Reading a minibinder's interface on the transposon 17.6 Pol polyprotein

Target, the retrovirus-related Pol polyprotein from transposon 17.6 of Trichonephila inaurata madagascariensis, possibly a single domain of it: MKHVDALSRHPVMNITYDEITAKIQNAQNKAEYITTIKQIEDSGKVNDFRILNDILLKLVDGKELLVVPDSMQTEIIKRAHDKGHFAVAKTEQIITLDYYFPKLTCKVQNVLAKLCSLYFGE
Starting binder, an 88-residue minibinder: QEEEEEELEEIEEIAEELMSVAEHLRDILKKNGIDTSEFERAMKEIKERVKRAESKEEKERQLRKMNKIARKWVRELKRRMRRRRAQQ

Structure prediction before any mutation:
């Protein structure tokens, strides 16, 4: 891994170890309902949520998942699908290892349907 | 039409999530000696308005009001907490 010194040549950036996580944190700060939840959690513990490094996490089935704002949900779905062009259920399984957002199943179905349409010219 | 219906349902789901978190805020307010009856009524009423709204625009408008109510009461809580610390 040779690229450590590249960071020392960009003094205006504080680069995080995971660019997708940094994008999620930034997008959370633009989503009004997420910032409201953060403010409530900051005032006292909310059992289903936790803040770590200014990132809202949700506890789902014993796992702490990154809350994905609507602006990034399509990107997360496409990334999960690109790992092997998986069907809906496997794509969902991959996403739920790390991420949470509402209406996951229908959003995955919609994204994959659009990708299939591009393949067949529809 | 089906995608539009799913968007409306998502807004309702967000409102339910915010209401669940608001119940924790209610408990924190009570611990700090704040009467929560107005907060509880306002949040319940606005959540029902989100559900009843028929268009995406109107549901979003009501959801923004729901967030505003919650944030108002967070400010009230923080003000009460600062007063108690100053008195200790």
């Amino acid at each position: 891994m040779k690229h450590v010194d590249a960071l020392s040549r960009h003094p205006v950036m504080n680069i995080t170890y995971d660019e997708i996580t940094a994008k999620i944190q930034n997008a959370q700060n633009k989503a009004e309902y997420i910032t409201t939840i953060k403010q409530i959690e900051d005032s006292g513990k909310v059992n289903d949520f936790r803040i770590l490094n200014d990132i809202l996490l949700k506890l789902v089935d014993g796992k702490e998942l990154l809350v994905v704002p609507d602006s990034m949900q399509t990107e997360i779905i496409k990334r999960a699908h690109d790992k092997g062009h998986f069907a809906v259920a496997k794509t969902e399984q991959i996403i739920t290892l790390d991420y949470y957002f509402p209406k996951l199943t229908c959003k995955v179905q919609n994204v994959l349907a659009k990708l299939c349409s591009l393949y067949f010219g529809e | 039409q089906e995608e539009e219906e799913e968007e409306l349902e998502e807004i309702e789901e967000i409102a339910e999530e915010l209401m669940s978190v608001a119940e924790h805020l209610r408990d924190i307010l009570k611990k700090n000696g704040i009467d929560t009856s107005e907060f509880e009524r306002a949040m319940k009423e606005i959540k029902e308005r989100v559900k009843r709204a028929e268009s995406k625009e109107e549901k979003e408008r009501q959801l923004r009001k729901m967030n505003k109510i919650a944030r108002k009461w967070v400010r009230e809580l923080k003000r009460r907490m600062r007063r108690r610390r100053a008195q200790q």

The site on the target combines helix residues such as Tyr33, Thr36, Ile37 and Ile40 with loops around Gly44–Asp48 and Tyr100–Lys103, plus Phe49 and Lys58 on strands. The binder meets it with helices 1 and 3. On helix 1, Glu6, Glu9, Glu10 and Glu13 lie near the target's Cys106, Asn110, Pro102 and lysines 103 and 107, while Val21 and Leu25 cover its greasy helix. On helix 3, Asn67 and Arg71 reach the target's Thr36.

Structures and outcomes here are all computed; no binding has been measured. Each variant is compared with the parent, meaning the best design so far.

Does pairing Glu6→Trp with Asn67→Trp hurt the binder's binding?
Prediction: Yes, it hurts binding badly, and the parent stays. In the parent, Glu6 on helix 1 touches the target's Cys106 and hydrogen-bonds to Asn110, while Asn67 on helix 3 rests on Glu32 and Tyr33 and hydrogen-bonds to Thr36. The variant's model is too uncertain to show what replaces these contacts. One inference is that two such bulky side chains are hard to fit here.

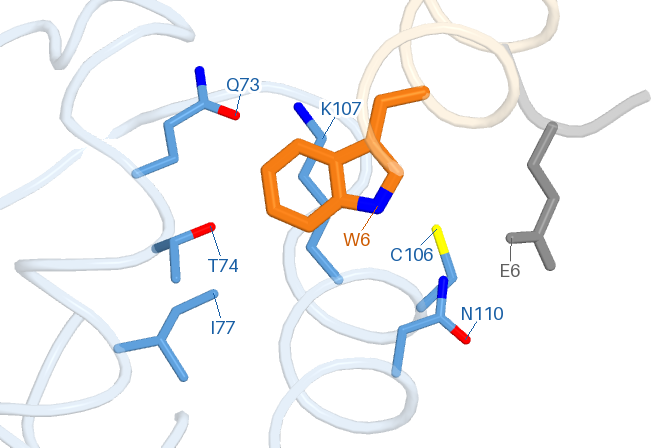
Glu6→Trp laid onto the parent's pose, with the old side chain gray, the new one orange and target residues blue, including Cys106, Lys107 and Asn110. Each close-up shows one of several predicted models, with close polar atoms joined by dashes; the discussion ignores those that don't recur across predictions.

Relative to the parent, would Ile14→Thr plus Glu17→Pro be expected to raise or lower binding to the target?
Prediction: Lower it, most likely, and by a lot; neither substitution is kept. Both sit on helix 1, where Ile14 covers the target's Tyr33 and Glu17 touches Phe49 and forms a salt bridge with Lys58. No reliable placement emerges for the new side chains. Proline generally disrupts helices, so it may disturb the surface that carries most of the contacts.

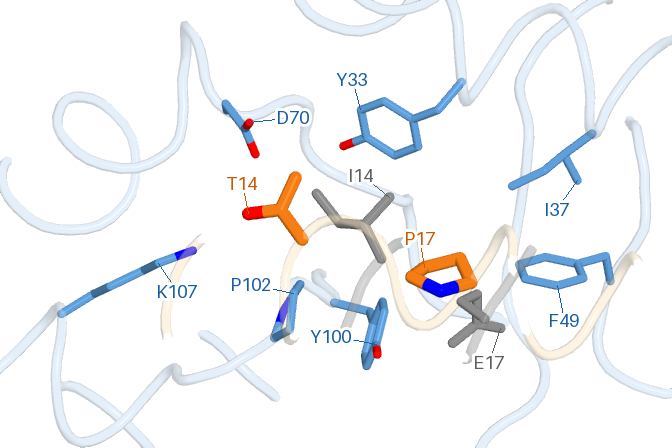
Ile14→Thr and Glu17→Pro near target residues Tyr33, Phe49 and Lys107.

Would Arg64→Asn together with Ala70→Gly disrupt binding to the target?
Prediction: Yes, binding is disrupted severely, so the parent is unchanged. These helix 3 residues make only marginal contact in the parent, Arg64 with the target's Glu32 and Ala70 with Thr36. The variant gives no trustworthy interface to compare. Since glycine tends to loosen helices, the damage may come through the binder's own shape rather than lost contacts.

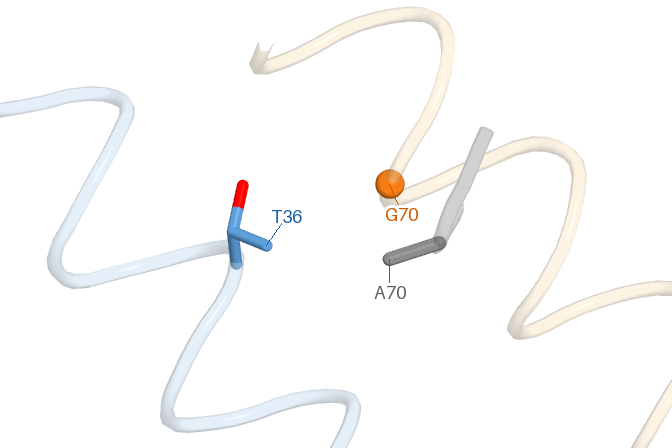
Ala70→Gly beside the target's Thr36.

Does Glu17→Ile with Leu25→Ala hurt the binder's binding?
Prediction: Yes, it hurts binding, and the parent carries on. Ile17 still covers the target's Phe49 but gives up the salt bridge with Lys58. Ala25 only grazes Ile40, which Leu25 covers well, and Ile28 loses Gly44. Lys78 gains a hydrogen bond to the backbone of Gln39. The smaller side chain at 25 plausibly leaves Ile40 underfilled, though the pair is not separated.

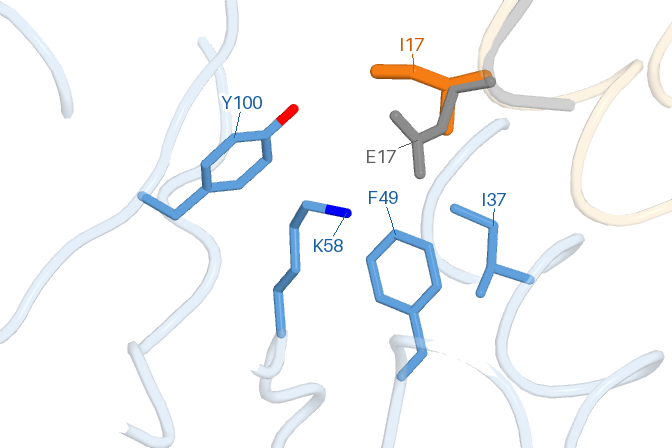
Glu17→Ile near target residues Ile37, Phe49, Lys58 and Tyr100.

Relative to the parent, would Glu17→Leu plus Met81→Arg be expected to raise or lower binding to the target?
Prediction: Raise it, most likely, and this variant becomes the new parent. Leu17 swaps Phe49 and the Lys58 salt bridge for greasy contact with the target's Tyr33 and Ile37. On helix 3, Met81 hardly reaches Ser43, whereas Arg81 hydrogen-bonds to its backbone. Glu6 and Glu13 now pair with Lys114 and Lys107, while Glu10 loses Lys107. A nonpolar residue facing Ile37 and a polar one reaching a backbone both make chemical sense, but their shares of the gain are unknown.

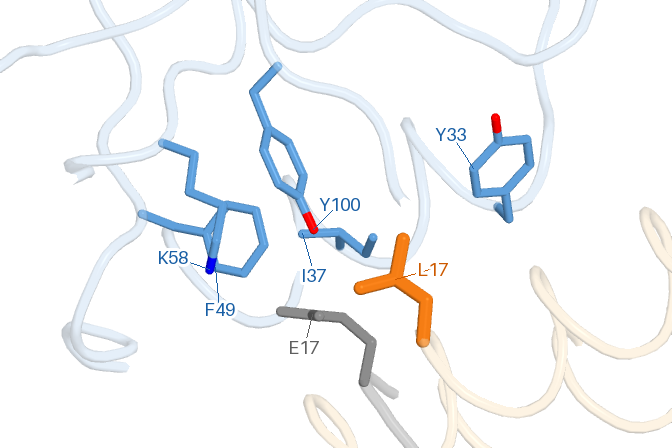
Glu17→Leu near target residues Tyr33, Ile37, Phe49, Lys58 and Tyr100.

Would Leu77→Ala together with Arg81→Val disrupt binding to the target?
Prediction: Yes, binding is weakened, so Leu77 and Arg81 remain. Leu77 merely brushes the target's Ser43 in the parent, and Arg81 hydrogen-bonds to that residue's backbone; neither replacement holds a steady contact. Glu10 regains its salt bridge with Lys107, but Glu6 and Glu13 lose theirs. Valine's side chain cannot hydrogen-bond, a likely part of the cost.

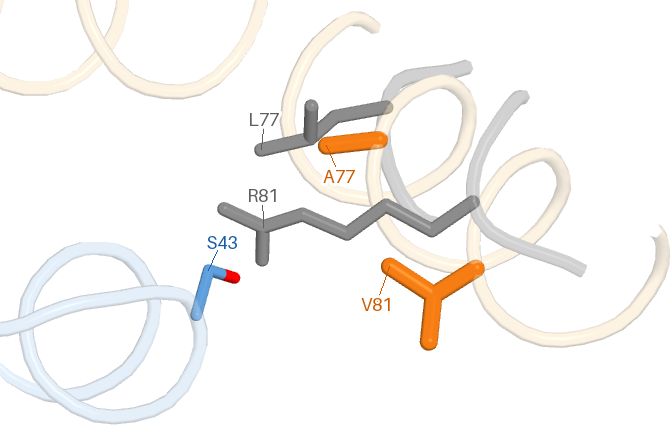
Leu77→Ala and Arg81→Val beside the target's Ser43.

Does Ile28→Leu with Arg71→Tyr hurt the binder's binding?
Prediction: Yes, it hurts binding, and both substitutions are dropped. Leu28 keeps Gly44 and adds Ser43. Tyr71 still meets the target's Thr36 and Gln39, but the salt bridge between Arg71 and Glu32 is gone. His24 gains hydrogen bonds to the backbones of Gly44 and Lys45, evidently without making up the difference. Losing a positive charge opposite Glu32 is a reasonable suspect.

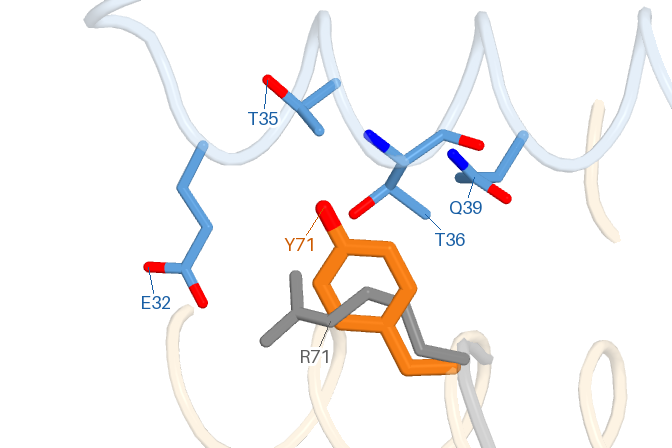
Arg71→Tyr among target residues Glu32, Thr35, Thr36 and Gln39.

Relative to the parent, would Glu13→Met plus Leu77→Phe be expected to raise or lower binding to the target?
Prediction: Lower it, most likely, so the parent stands. Met13 keeps touching the target's Pro102 and Lys103 but cannot form Glu13's salt bridge with Lys107. Phe77 makes fuller contact with Ser43 than Leu77 does. Glu10 picks up Lys107 and Lys78 pairs with Asp42, so the contacts explain the loss only partly; removing a negative charge beside lysines may contribute.

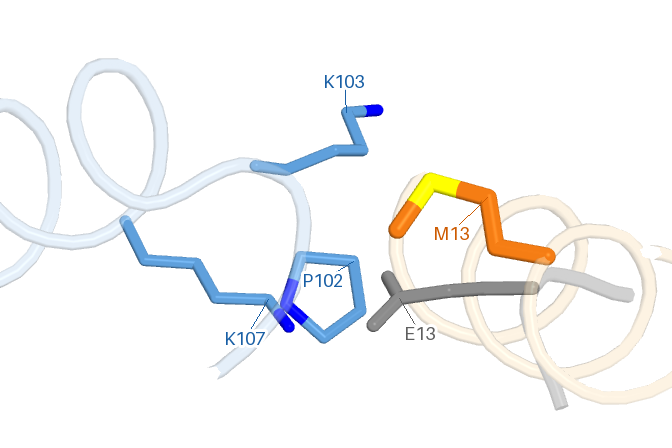
Glu13→Met near target residues Pro102, Lys103 and Lys107.

Would Val21→Ala together with His24→Ser disrupt binding to the target?
Prediction: No, it enhances binding, and both substitutions join the parent alongside Leu17 and Arg81. Ala21 keeps the target's Ile37 but gives up Ile40, Val46 and Phe49. Ser24 still touches Val46 and swaps His24's contact with Asn47 for a hydrogen bond to its backbone. Glu10 regains Lys107, while Glu6 and Glu13 lose their salt bridges. Less contact at 21 does not itself explain a gain; small side chains may simply suit this stretch.

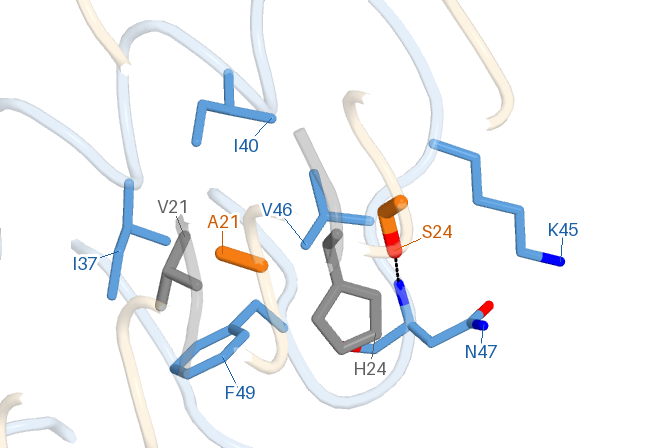
Val21→Ala and His24→Ser near target residues Ile37, Val46, Asn47 and Phe49.

Does Leu8→Met with Asn67→Ile hurt the binder's binding?
Prediction: No, binding is essentially unchanged, and the parent is retained. Residue 8 has no steady target contact before or after. Ile67 loses the hydrogen bond to the target's Thr36, keeps Glu32 and adds Tyr33, while Leu17 gains Phe49. A polar contact traded for greasy ones could roughly balance.

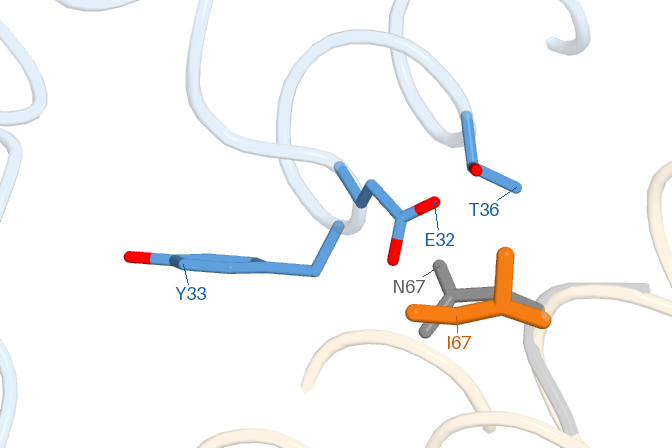
Asn67→Ile near target residues Glu32, Tyr33 and Thr36.

Relative to the parent, would Glu9→Asp plus Glu10→Val be expected to raise or lower binding to the target?
Prediction: Lower it, most likely, so both glutamates stay. Glu9 and Glu10 form salt bridges with the target's Lys103 and Lys107. Asp9 makes no steady contact, and Val10 touches only Asp70. New salt bridges from Glu6 and Glu13 do not rescue the variant. Aspartate is shorter and valine uncharged, so weaker pairing with the lysines is a fair inference.

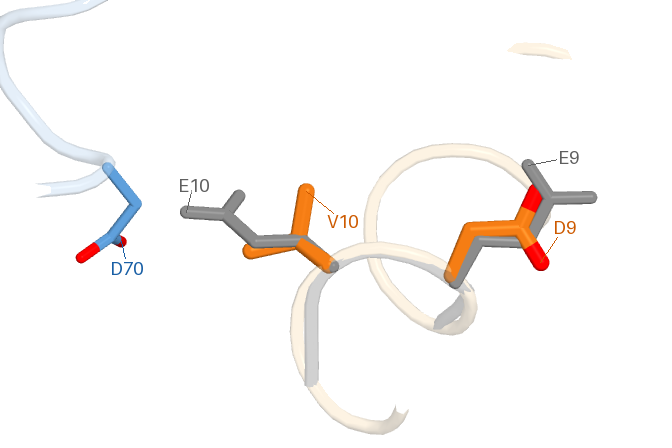
Glu9→Asp and Glu10→Val near the target's Asp70, with the old binder laid onto the new pose.

Would Glu6→Lys together with Arg71→Phe disrupt binding to the target?
Prediction: Yes, binding is impaired, and the parent does not change. Lys6 keeps Cys106 but loses the hydrogen bond to the target's Asn110. Phe71 keeps Thr36 and Gln39 but loses Arg71's hydrogen bonds to Thr35, Thr36 and the backbone of Glu32. Phenylalanine's side chain cannot replace those polar contacts, which may account for some of the loss.

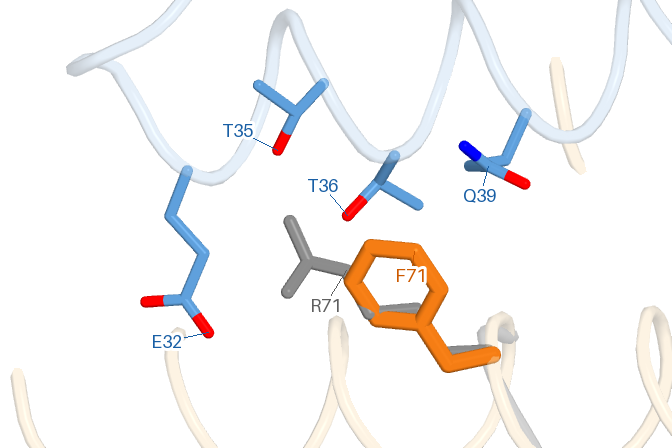
Arg71→Phe among target residues Glu32, Thr35, Thr36 and Gln39.

Does Glu10→Val with Lys47→Arg hurt the binder's binding?
Prediction: Yes, it hurts binding, so Glu10 and Lys47 are kept. Residue 47, on helix 2, has no steady target contact in either form. Val10 barely meets Asp70 and loses both Lys103 and the salt bridge with Lys107. Glu10 does sit near the like-charged Asp70, but easing that clash appears worth less than pairing with lysine.

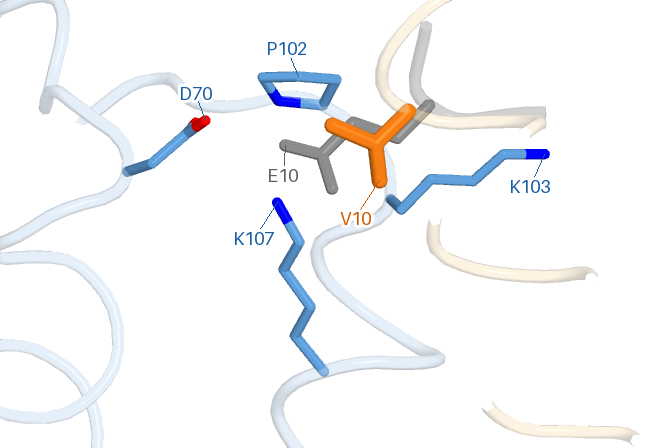
Glu10→Val near target residues Asp70, Pro102, Lys103 and Lys107.

Relative to the parent, would Asn67→Thr plus Arg71→Lys be expected to raise or lower binding to the target?
Prediction: Neither; it would likely leave binding unchanged, and the parent is kept. Thr67 moves the hydrogen bond from the target's Thr36 to Glu32 while touching both. Lys71 gives up Arg71's hydrogen bonds but forms a salt bridge with Glu32 and still covers Thr36 and Gln39. Keeping a positive charge at 71 may be what preserves the balance.

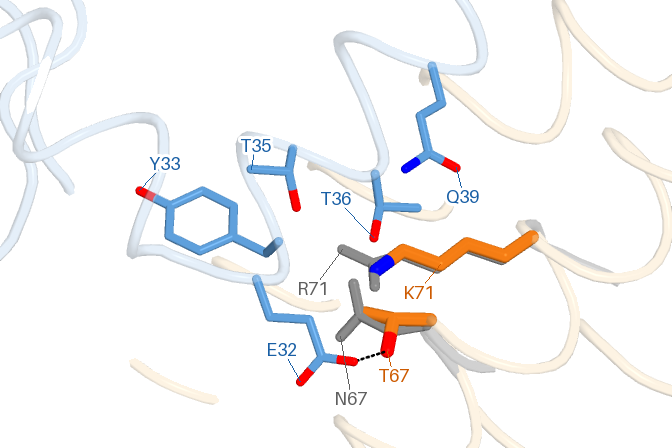
Asn67→Thr and Arg71→Lys near target residues Glu32, Tyr33, Thr35, Thr36 and Gln39.

Would Ile28→Met together with Asn67→Ile disrupt binding to the target?
Prediction: No, binding looks undisturbed, though without a gain, so neither substitution is adopted. Met28 keeps the target's Gly44 and adds Ser43. Ile67 again exchanges the Thr36 hydrogen bond for contact with Tyr33, and Leu17 gains Phe49. Methionine is nonpolar like isoleucine, which fits the small effect.

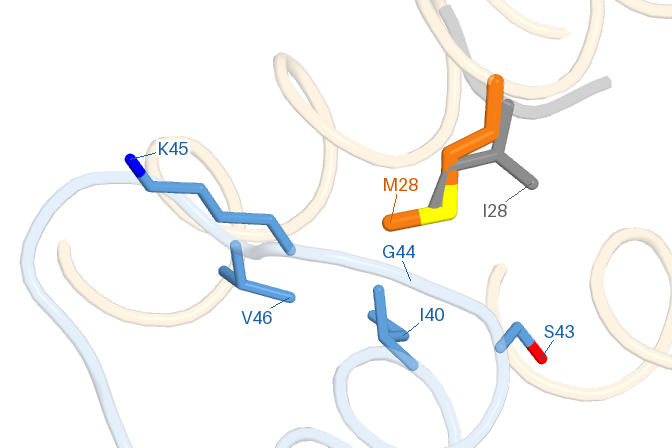
Ile28→Met near target residues Ile40, Ser43, Gly44, Lys45 and Val46.

Does Ala21→Leu with Ser24→Ala hurt the binder's binding?
Prediction: Yes, it hurts binding severely, and the parent keeps Ala21 and Ser24. Leu21 holds the target's Ile37 and adds Phe49, yet that extra contact brings no benefit. Ala24 still touches Val46 but loses the hydrogen bond to Asn47's backbone. The larger side chain at 21, the missing hydroxyl at 24, or both could be responsible.

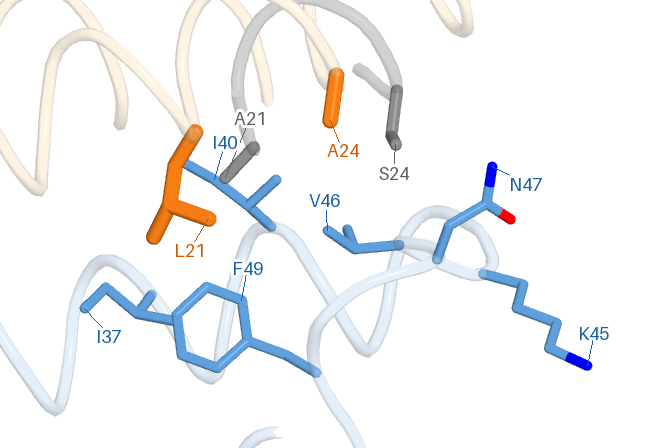
Ala21→Leu and Ser24→Ala near target residues Ile37, Val46, Asn47 and Phe49.

The best design overall is therefore the parent carrying Glu17→Leu, Met81→Arg, Val21→Ala and His24→Ser, predicted to bind far better than the starting design.
Final binder: QEEEEEELEEIEEIAELLMSAAESLRDILKKNGIDTSEFERAMKEIKERVKRAESKEEKERQLRKMNKIARKWVRELKRRRRRRRAQQ

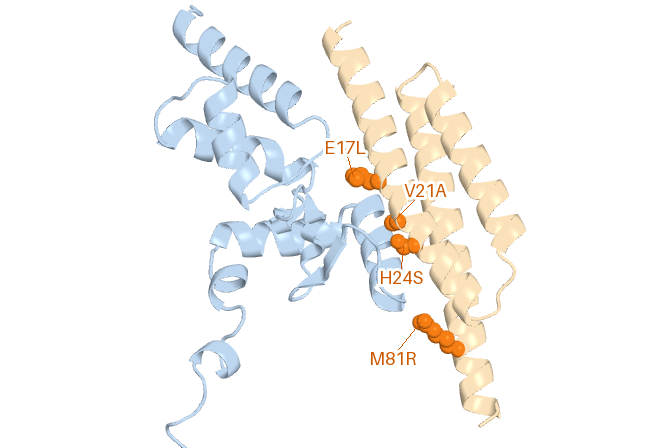
The whole final complex, with the target pale blue, the binder pale orange and the side chains that differ from the start shown as orange spheres.

What does this target want from a binder? The predictions favor negative charge along the start of helix 1, where Glu9 and Glu10 pair with the target's Lys103 and Lys107. Valine at 10 does poorly in both pairs that include it. Glu6 and Glu13 also look worth keeping, though their replacements were never tried alone.

Further along helix 1, the favored pattern is leucine at 17, alanine at 21, serine at 24 and leucine at 25, facing the target's greasy helix and the Val46–Asn47 loop. Added bulk at 21 is best avoided, with the caution that it was tried only alongside the loss of Ser24. Proline at 17 is a poor bet.

On helix 3, position 71 favors a positive charge near Glu32: lysine holds level in its pair, while the pairs with tyrosine and phenylalanine fall behind. Position 67 tolerates asparagine, threonine or isoleucine, but tryptophan appears in a badly failing pair. Arginine at 81, reaching Ser43's backbone, looks better than methionine or valine, again only from paired substitutions. Finally, glycine at 70 is a risk: a residue with little contact may still matter to the helix that presents the others.